# Nanobody variants against a Sphingomonas PilZ domain protein

The starting design is a nanobody modelled against a PilZ domain-containing protein from Sphingomonas, with its three binding loops (CDRs) gathered around one target loop. Numbering is sequential along each chain, not by an antibody scheme.

Target: MDTHSFGSDRATGGDDDHRHQQRVPIVMRARLRDRHSNKYDVRLLDLSVTGFRAEAHYSLDAGQIVWLAIPGMQGLEATIAWRHGLEIGCSFRQPLYPPVLEHIVKTLGH

Starting nanobody: EVQLLESGGGEVQPGGSLRLSCAASGFTFSKAEMSWYRQAPGKQREWVSTIFVLGGTVYAESVKGRFTISRDNAKNTLYLQMSSLRAEDTAVYYCAANYDPDYTDDEDDFPATQYWGQGTLVTVKP

Predicted complex (target, then binder):
């Protein structure tokens, strides 16, 4: 299992996955959807129990609600918290349970 | 009309086993993400386990190794096999379904719709 950052500096800590250290780096293609079913192909940069960062070449702005698509799961509702250039940061409506995050990382990363 | 009807609760001694069932109707069961939650008296509702549409399973740490979630899509039924039961497992157990419109249909409603059962009581006696 690769690792994702859980909210702190961990050069090697990802192998043990300390819960309070919740960002997992994932450089993967992903899809976001908006309220009107528009689909956005983005590059997911990292993922944590509280949210994710993505590179998006679309007019997606802070305050918008999007859904992160994961194969075999319900779409994960998030709000775009900030946008800096092409990079957006998104916060999940409800934090993921850690075992669910592990499942997502496995699904997206193999 | 969506219905989730839990059954199988009851009283059991510590170390015992119970199997909970949740009969589902009114939606396409095979396309729903299914979960068990529980709520002990005076406590917040706690996630127990989830089985995803493609069959993967995840568990809360407190039940891993003792509980097994499964589903039978032909019978529209979700199960929770509980073993090695402890006093702290005493709670009302709820079935929940998360039905994601985008996963199931071309023109989907947003956000995903969540449905809850009415619960079944599990009591592990001292």
């Amino acid at each position: 299992m690769d690792t994702h950052s859980f909210g702190s500096d961990r050069a090697t800590g990802g192998d043990d996955d300390h819960r309070h250290q919740q960002r997992v780096p994932i450089v993967m293609r992903a899809r976001l959807r908006d309220r009107h079913s528009n689909k956005y192909d983005v590059r997911l940069l990292d993922l944590s129990v509280t949210g994710f960062r993505a590179e998006a070449h679309y007019s997606l702005d802070a305050g918008q609600i999007v859904w992160l698509a994961i194969p075999g799961m319900q779409g994960l509702e998030a709000t775009i918290a900030w946008r800096h250039g092409l990079e957006i940061g998104c916060s999940f409506r409800q934090p993921l349970y850690p075992p669910v995050l592990e499942h997502i990382v496995k699904t997206l990363g193999h | 009309e969506v219905q989730l009807l839990e059954s199988g609760g009851g009283e059991v001694q510590p170390g015992g086993s119970l199997r909970l069932s949740c009969a589902a109707s009114g939606f396409t069961f095979s396309k729903a993400e299914m979960s068990w939650y529980r709520q002990a008296p005076g406590k917040q509702r706690e996630w127990v386990s989830t089985i995803f549409v493609l069959g993967g399973t995840v568990y809360a740490e407190s039940v891993k190794g003792r509980f097994t979630i499964s589903r039978d899509n032909a019978k529209n039924t979700l199960y929770l096999q509980m073993s090695s039961l402890r006093a702290e497992d005493t709670a009302v157990y709820y079935c929940a379904a998360n039905y994601d419109p985008d996963y199931t249909d071309d023109e989907d409603d947003f956000p995903a719709t969540q449905y809850w059962g009415q619960g079944t009581l599990v009591t592990v006696k001292p």

At that loop, binder Glu33 and Asn98 meet target Gln74, while binder Val53, Leu54 and Tyr103 lie against target Gly72. Binder Trp47, Phe52 and Val58 together cover target Met73, Tyr97, Pro99 and His103. Binder Asp100 and Asp102 form salt bridges with target Arg33.

Each variant mutates the template, meaning the best nanobody so far, and is compared with it. All structures and binding changes come from computer prediction, not measurement.

## Leucine in place of Val58

Problem: Val58 in CDR2 rests against Pro99 and His103 of a target helix. How does the longer leucine fare?

Solution: Predicted binding is much weaker, and the mutation is dropped. No reliable pose emerges, but the space beside the helix may suit only a compact side chain.

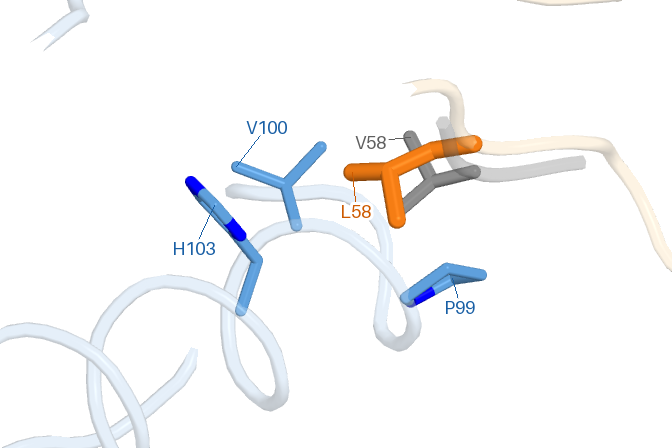
Leucine (orange) in place of Val58 (gray), with target Pro99, Val100 and His103 (blue). The close-ups each come from a single predicted structure, whose polar contacts are dashed; some don't hold up in repeat predictions, and the text doesn't count them.

## Valine in place of Phe52, aspartate in place of Val53, tyrosine in place of Asp102

Problem: Phe52 contacts target Met73 and His103, Val53 shares a backbone hydrogen bond with target Gly72, and Asp102 pairs with target Arg33. What follows from changing all three?

Solution: The calculation strongly disfavors the set and cannot place it with confidence. Losing an aromatic ring, adding a charge or removing a salt bridge could each contribute.

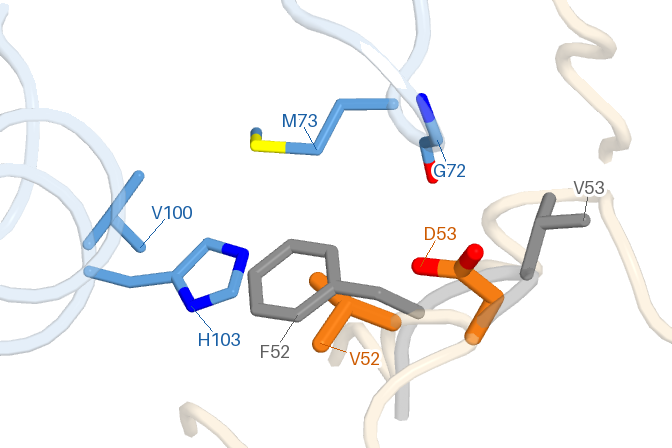
Valine in place of Phe52 and aspartate in place of Val53, with target Gly72, Met73 and His103.

## Leucine in place of Ala112

Problem: Ala112 in CDR3 has no consistent contact with the target. What does a larger hydrophobic side chain do?

Solution: It is expected to hurt greatly. With no dependable pose, contacts cannot explain why, though the extra bulk might disturb CDR3.

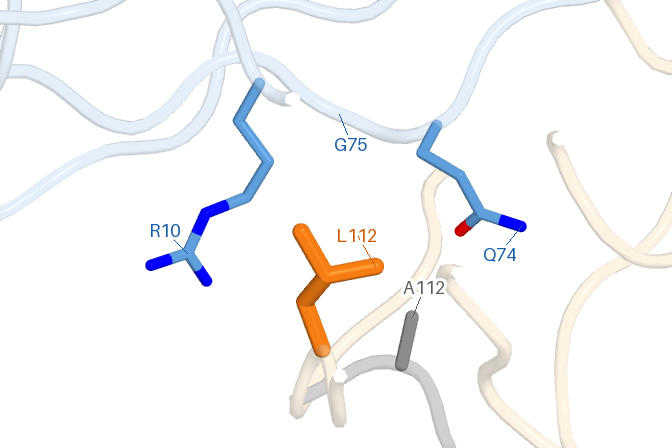
Leucine in place of Ala112, with target Arg10, Gln74 and Gly75.

## Glycine in place of Asp109

Problem: Asp109, also in CDR3, has no regular partner on the target. Does removing its side chain matter?

Solution: Predicted binding is stronger, and this variant becomes the template. The nanobody shifts, Gly109 grazes target Arg33 and Trp67, and binder Asp102 loses its salt bridge. Since glycine adds so little contact, its flexibility probably lets CDR3 settle differently.

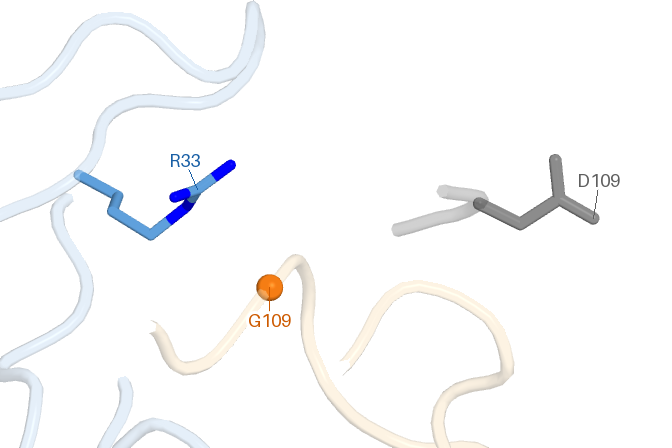
Glycine in place of Asp109 near target Arg33, with the old binder laid onto the new pose.

## Leucine in place of Asn98

Problem: Asn98 in CDR3 now only brushes target Gln74. How does a nonpolar residue of similar size compare?

Solution: Leucine is disfavored, so the template stands. It packs against target Gln74, but binder Glu33 stops doing so, which may be a poor trade in this template.

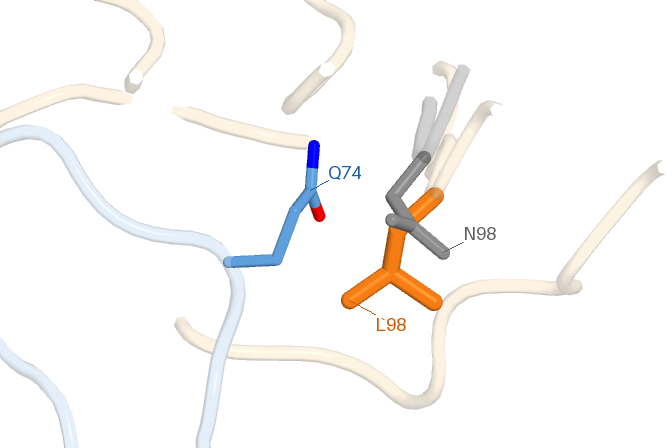
Leucine in place of Asn98, with target Gln74.

## Glutamine in place of Glu33, leucine in place of Asn98, aspartate in place of Glu107

Problem: Glu33 lies against target Gln74 and hydrogen-bonds to its backbone, Asn98 grazes that same residue, and Glu107 forms salt bridges with target Arg33 and Lys39. What is the mutations' joint effect?

Solution: Predicted binding is weaker. In a shifted pose, Gln33 keeps the hydrogen bond but not the packing, while Leu98 lies against target Gln74. Asp107 keeps both salt bridges, adds another to target Arg31 and makes a backbone hydrogen bond to target Arg33. Binder Phe110 also meets target Trp67. These added contacts do not explain the decline.

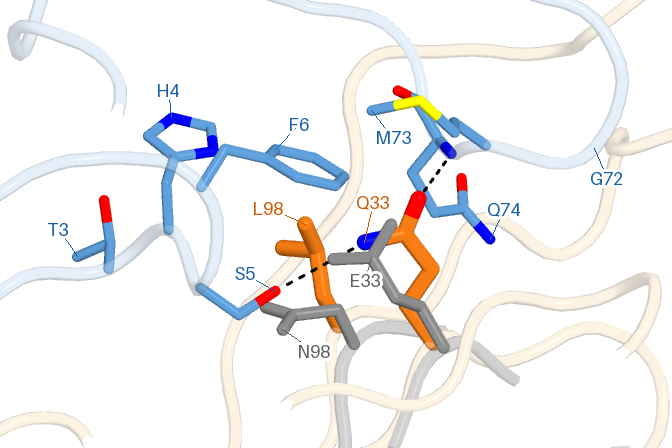
Glutamine in place of Glu33 and leucine in place of Asn98, with target residues including Phe6, Met73 and Gln74.

## Tryptophan in place of Phe52, alanine in place of Asp108, leucine in place of Pro111

Problem: Phe52 touches target Met73 and His103. Asp108 contacts target Ala69 and hydrogen-bonds with target Arg33 and Ile70, while Pro111 rests on target Trp67. How does this variant rank?

Solution: The calculation puts it far below the template. Trp52 additionally reaches target Val100, and binder Phe110 meets target Trp67. However, Ala108 makes only glancing contacts, Leu111 has no stable partner, and binder Val53 loses its backbone bond to target Gly72. The lost hydrogen bonds and proline packing plausibly outweigh the gains.

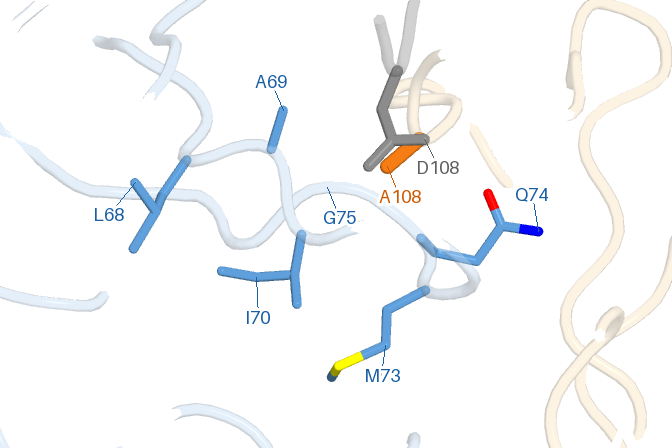
Alanine in place of Asp108, with target residues including Ala69, Ile70 and Met73.

## Alanine in place of Phe52, tryptophan in place of Phe110, isoleucine in place of Pro111

Problem: Phe52 sits against target Met73 and His103, Phe110 against target Ser37, and Pro111 against target Trp67. What happens when bulk moves from CDR2 to CDR3?

Solution: Predicted binding falls sharply, and the pose is uncertain. Alanine may leave a gap, and replacing proline may loosen CDR3, but the effects cannot be separated.

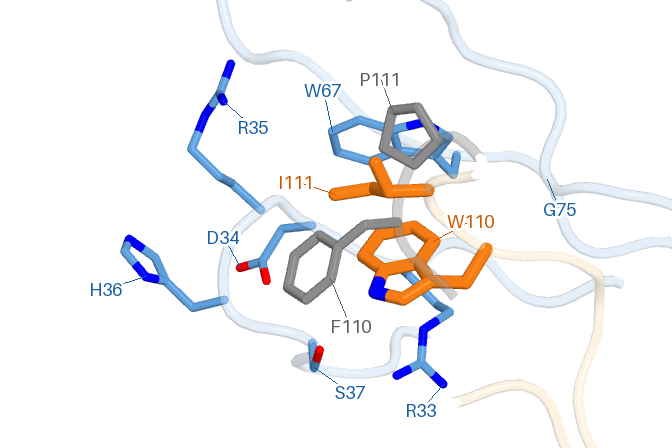
Tryptophan in place of Phe110 and isoleucine in place of Pro111, laid onto the template's pose near target Arg33, Ser37 and Trp67.

## Lysine in place of Gly109

Problem: Gly109 lightly touches target Arg33 and Trp67. How does a long, positive side chain do here?

Solution: Lysine is expected to hurt, so glycine stays. The pose moves, and Lys109 finds no lasting contact. Both aspartate and lysine trail glycine, suggesting that small size or flexibility matters more than the sign of the charge.

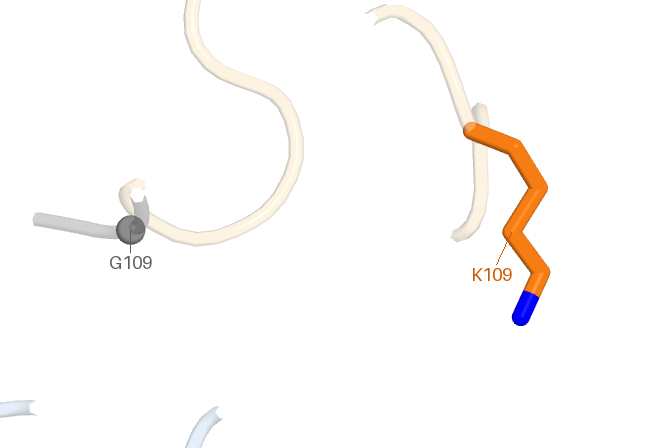
Lysine in place of Gly109, with the old binder laid onto the new pose and no target residue close enough to draw.

## Isoleucine in place of Val53

Problem: Val53 bonds backbone to backbone with target Gly72. What does one more carbon do?

Solution: Predicted binding is about the same, and the template is retained. The pose shifts, and Ile53 keeps the bond while adding packing against target Gly72. A backbone bond probably depends little on this side chain.

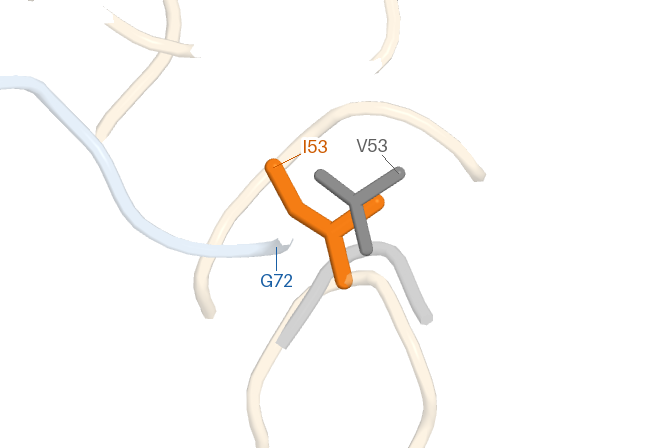
Isoleucine in place of Val53, with target Gly72.

## Leucine in place of Phe52, threonine in place of Asn98, leucine in place of Phe110

Problem: Phe52 contacts target Met73 and His103, Asn98 skims target Gln74, and Phe110 meets target Ser37. How do the three replacements fare?

Solution: They are heavily disfavored, and no trustworthy pose results. Leucine may be a poor substitute for the flat ring of Phe52, although either other mutation could be responsible.

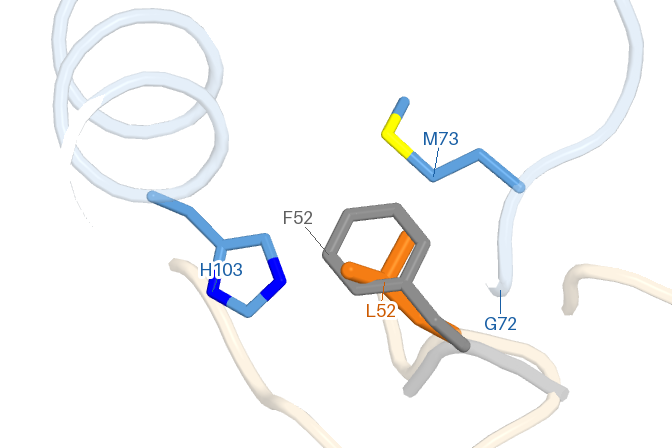
Leucine in place of Phe52, with target Gly72, Met73 and His103.

## Isoleucine in place of Val53, leucine in place of Asn98, glycine in place of Phe110

Problem: Val53 hydrogen-bonds to target Gly72, Asn98 skims target Gln74, and Phe110 meets target Ser37. What does this combination do?

Solution: It is expected to help, and all three mutations enter the template. Ile53 keeps its backbone bond and packs along target Gly72, Met73 and Gln74. Leu98 lies against target Gln74, and Gly110 brushes target Arg33. Alone, Ile53 is neutral and Leu98 is disfavored, so a second glycine may give CDR3 the freedom to accommodate them. That is an inference, because this variant does not isolate Gly110.

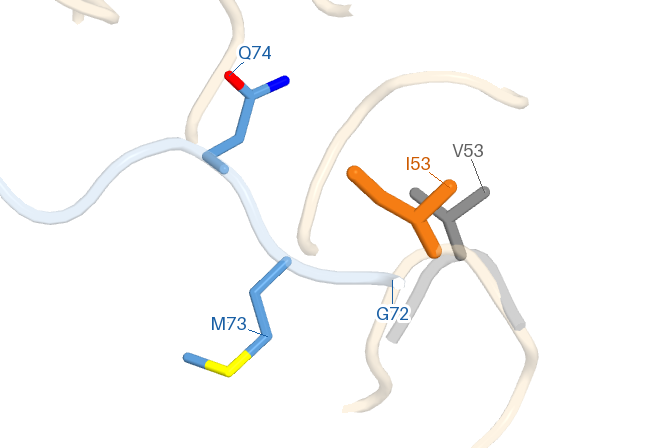
Isoleucine in place of Val53, with target Gly72, Met73 and Gln74.

## Glutamate in place of Phe52, tyrosine in place of Asp100, glutamate in place of Asp108

Problem: Phe52 now covers target Met73, Val100 and His103. Binder Asp100 makes a backbone hydrogen bond to target Gln74, and Asp108 grazes target Arg33 and Lys39. What comes of rearranging these rings and charges?

Solution: Predicted binding is far weaker, with no convincing placement on the target. Burying glutamate against methionine and valine would probably be costly, though the other mutations may contribute.

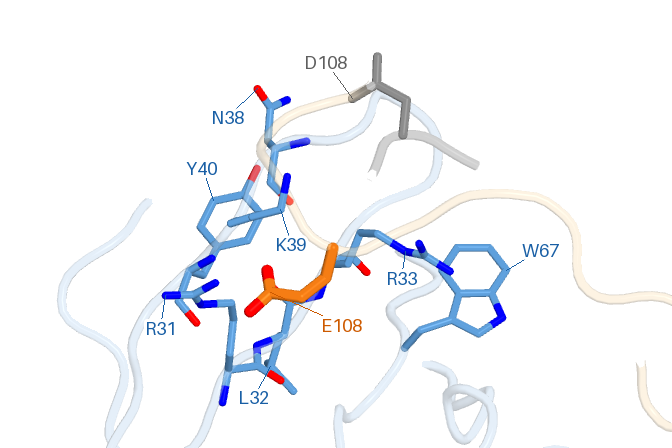
Glutamate in place of Asp108, laid onto the template's pose near target Arg31, Arg33 and Lys39.

## Aspartate in place of Ala32, tryptophan in place of Leu54, glutamate in place of Gly56

Problem: Ala32 just reaches target Gln74, Leu54 rests on target Gly72, and Gly56 grazes target His103. What do larger side chains do?

Solution: They are expected to hurt substantially. Asp32 still only brushes target Gln74, Trp54 covers target Pro71 and Gly72, and Glu56 presses on target His103. Contacts with target Lys39, Gln74 and Val100 are also gained elsewhere. None of this explains the loss, though partly burying two acids without salt bridges might.

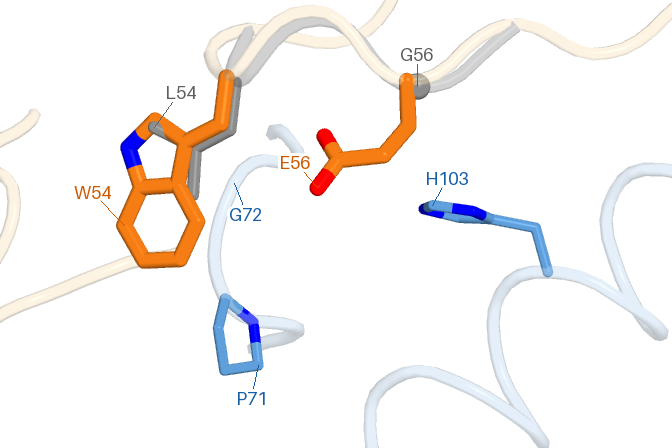
Tryptophan in place of Leu54 and glutamate in place of Gly56, with target Pro71, Gly72 and His103.

## Tyrosine in place of Leu98

Problem: Leu98 lies against target Gln74. How does an aromatic ring compare?

Solution: The calculation strongly disfavors tyrosine. It keeps that contact and reaches target Phe6, but the nanobody moves, perhaps because the ring is too large for the previous arrangement.

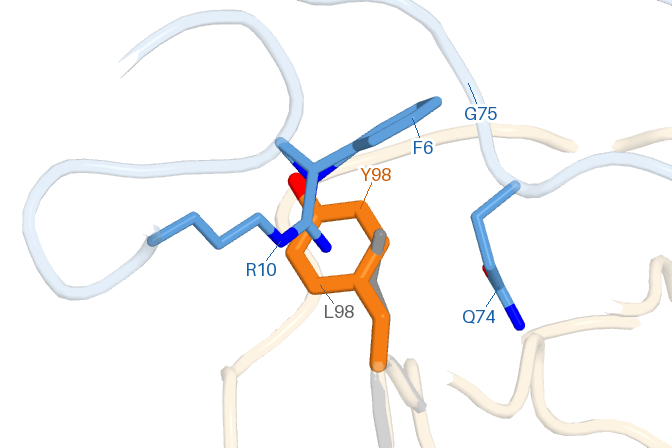
Tyrosine in place of Leu98 near target Phe6 and Gln74, with the old binder laid onto the new pose.

## Serine in place of Ile53

Problem: Ile53 bonds to the backbone of target Gly72 and packs from there to Gln74. What does a small polar residue do?

Solution: Predicted binding is essentially unchanged, and the template keeps isoleucine. Ser53 retains the backbone bond and adds a hydrogen bond to the backbone of target Gly72. This may offset the packing lost both here and between binder Phe52 and target Val100.

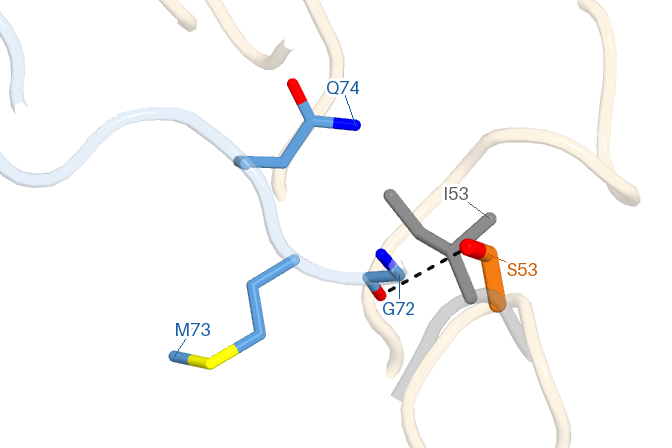
Serine in place of Ile53, with target Gly72, Met73 and Gln74.

## The best design and what the target wants

The top-ranked design has isoleucine in place of Val53, leucine in place of Asn98, and glycine in place of both Asp109 and Phe110. Its predicted binding is far stronger than the starting design's, and its interface is modelled with confidence.

Final nanobody: EVQLLESGGGEVQPGGSLRLSCAASGFTFSKAEMSWYRQAPGKQREWVSTIFILGGTVYAESVKGRFTISRDNAKNTLYLQMSSLRAEDTAVYYCAALYDPDYTDDEDGGPATQYWGQGTLVTVKP

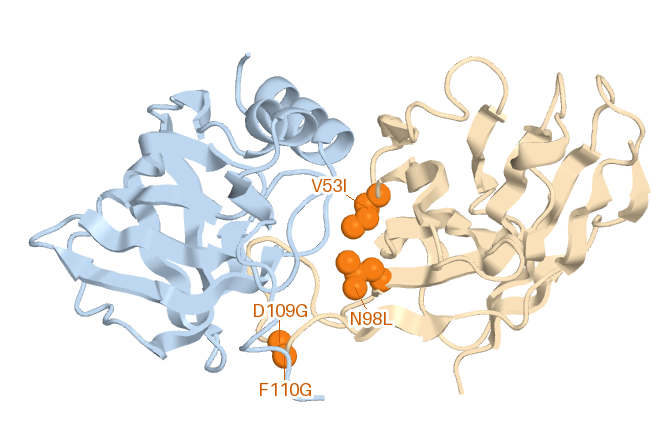
The final complex, with the target pale blue, the binder pale orange and side chains that differ from the start as orange spheres.

The predictions favor a binder that holds the target loop from Gly72 to Gln74 through hydrogen bonds involving backbone atoms, here made by binder Lys31, Glu33, Ile53, Asp100 and Tyr103. Binder position 53 tolerates valine, isoleucine or serine. Leucine at 98 is favored only alongside Ile53 and Gly110.

Around the target helix, they favor hydrophobic packing from binder Trp47, Phe52 and a compact Val58. Every variant replacing Phe52 ranks far lower, although each carries other mutations too. In CDR3, they favor glycine at 109 and, within the combination above, at 110, beside a Pro111 that rests on target Trp67.

The clearest things to avoid, by these calculations, are larger side chains at particular binder positions: leucine at 58 or 112, tyrosine at 98 and lysine at 109. Extra contacts alone do not ensure stronger predicted binding.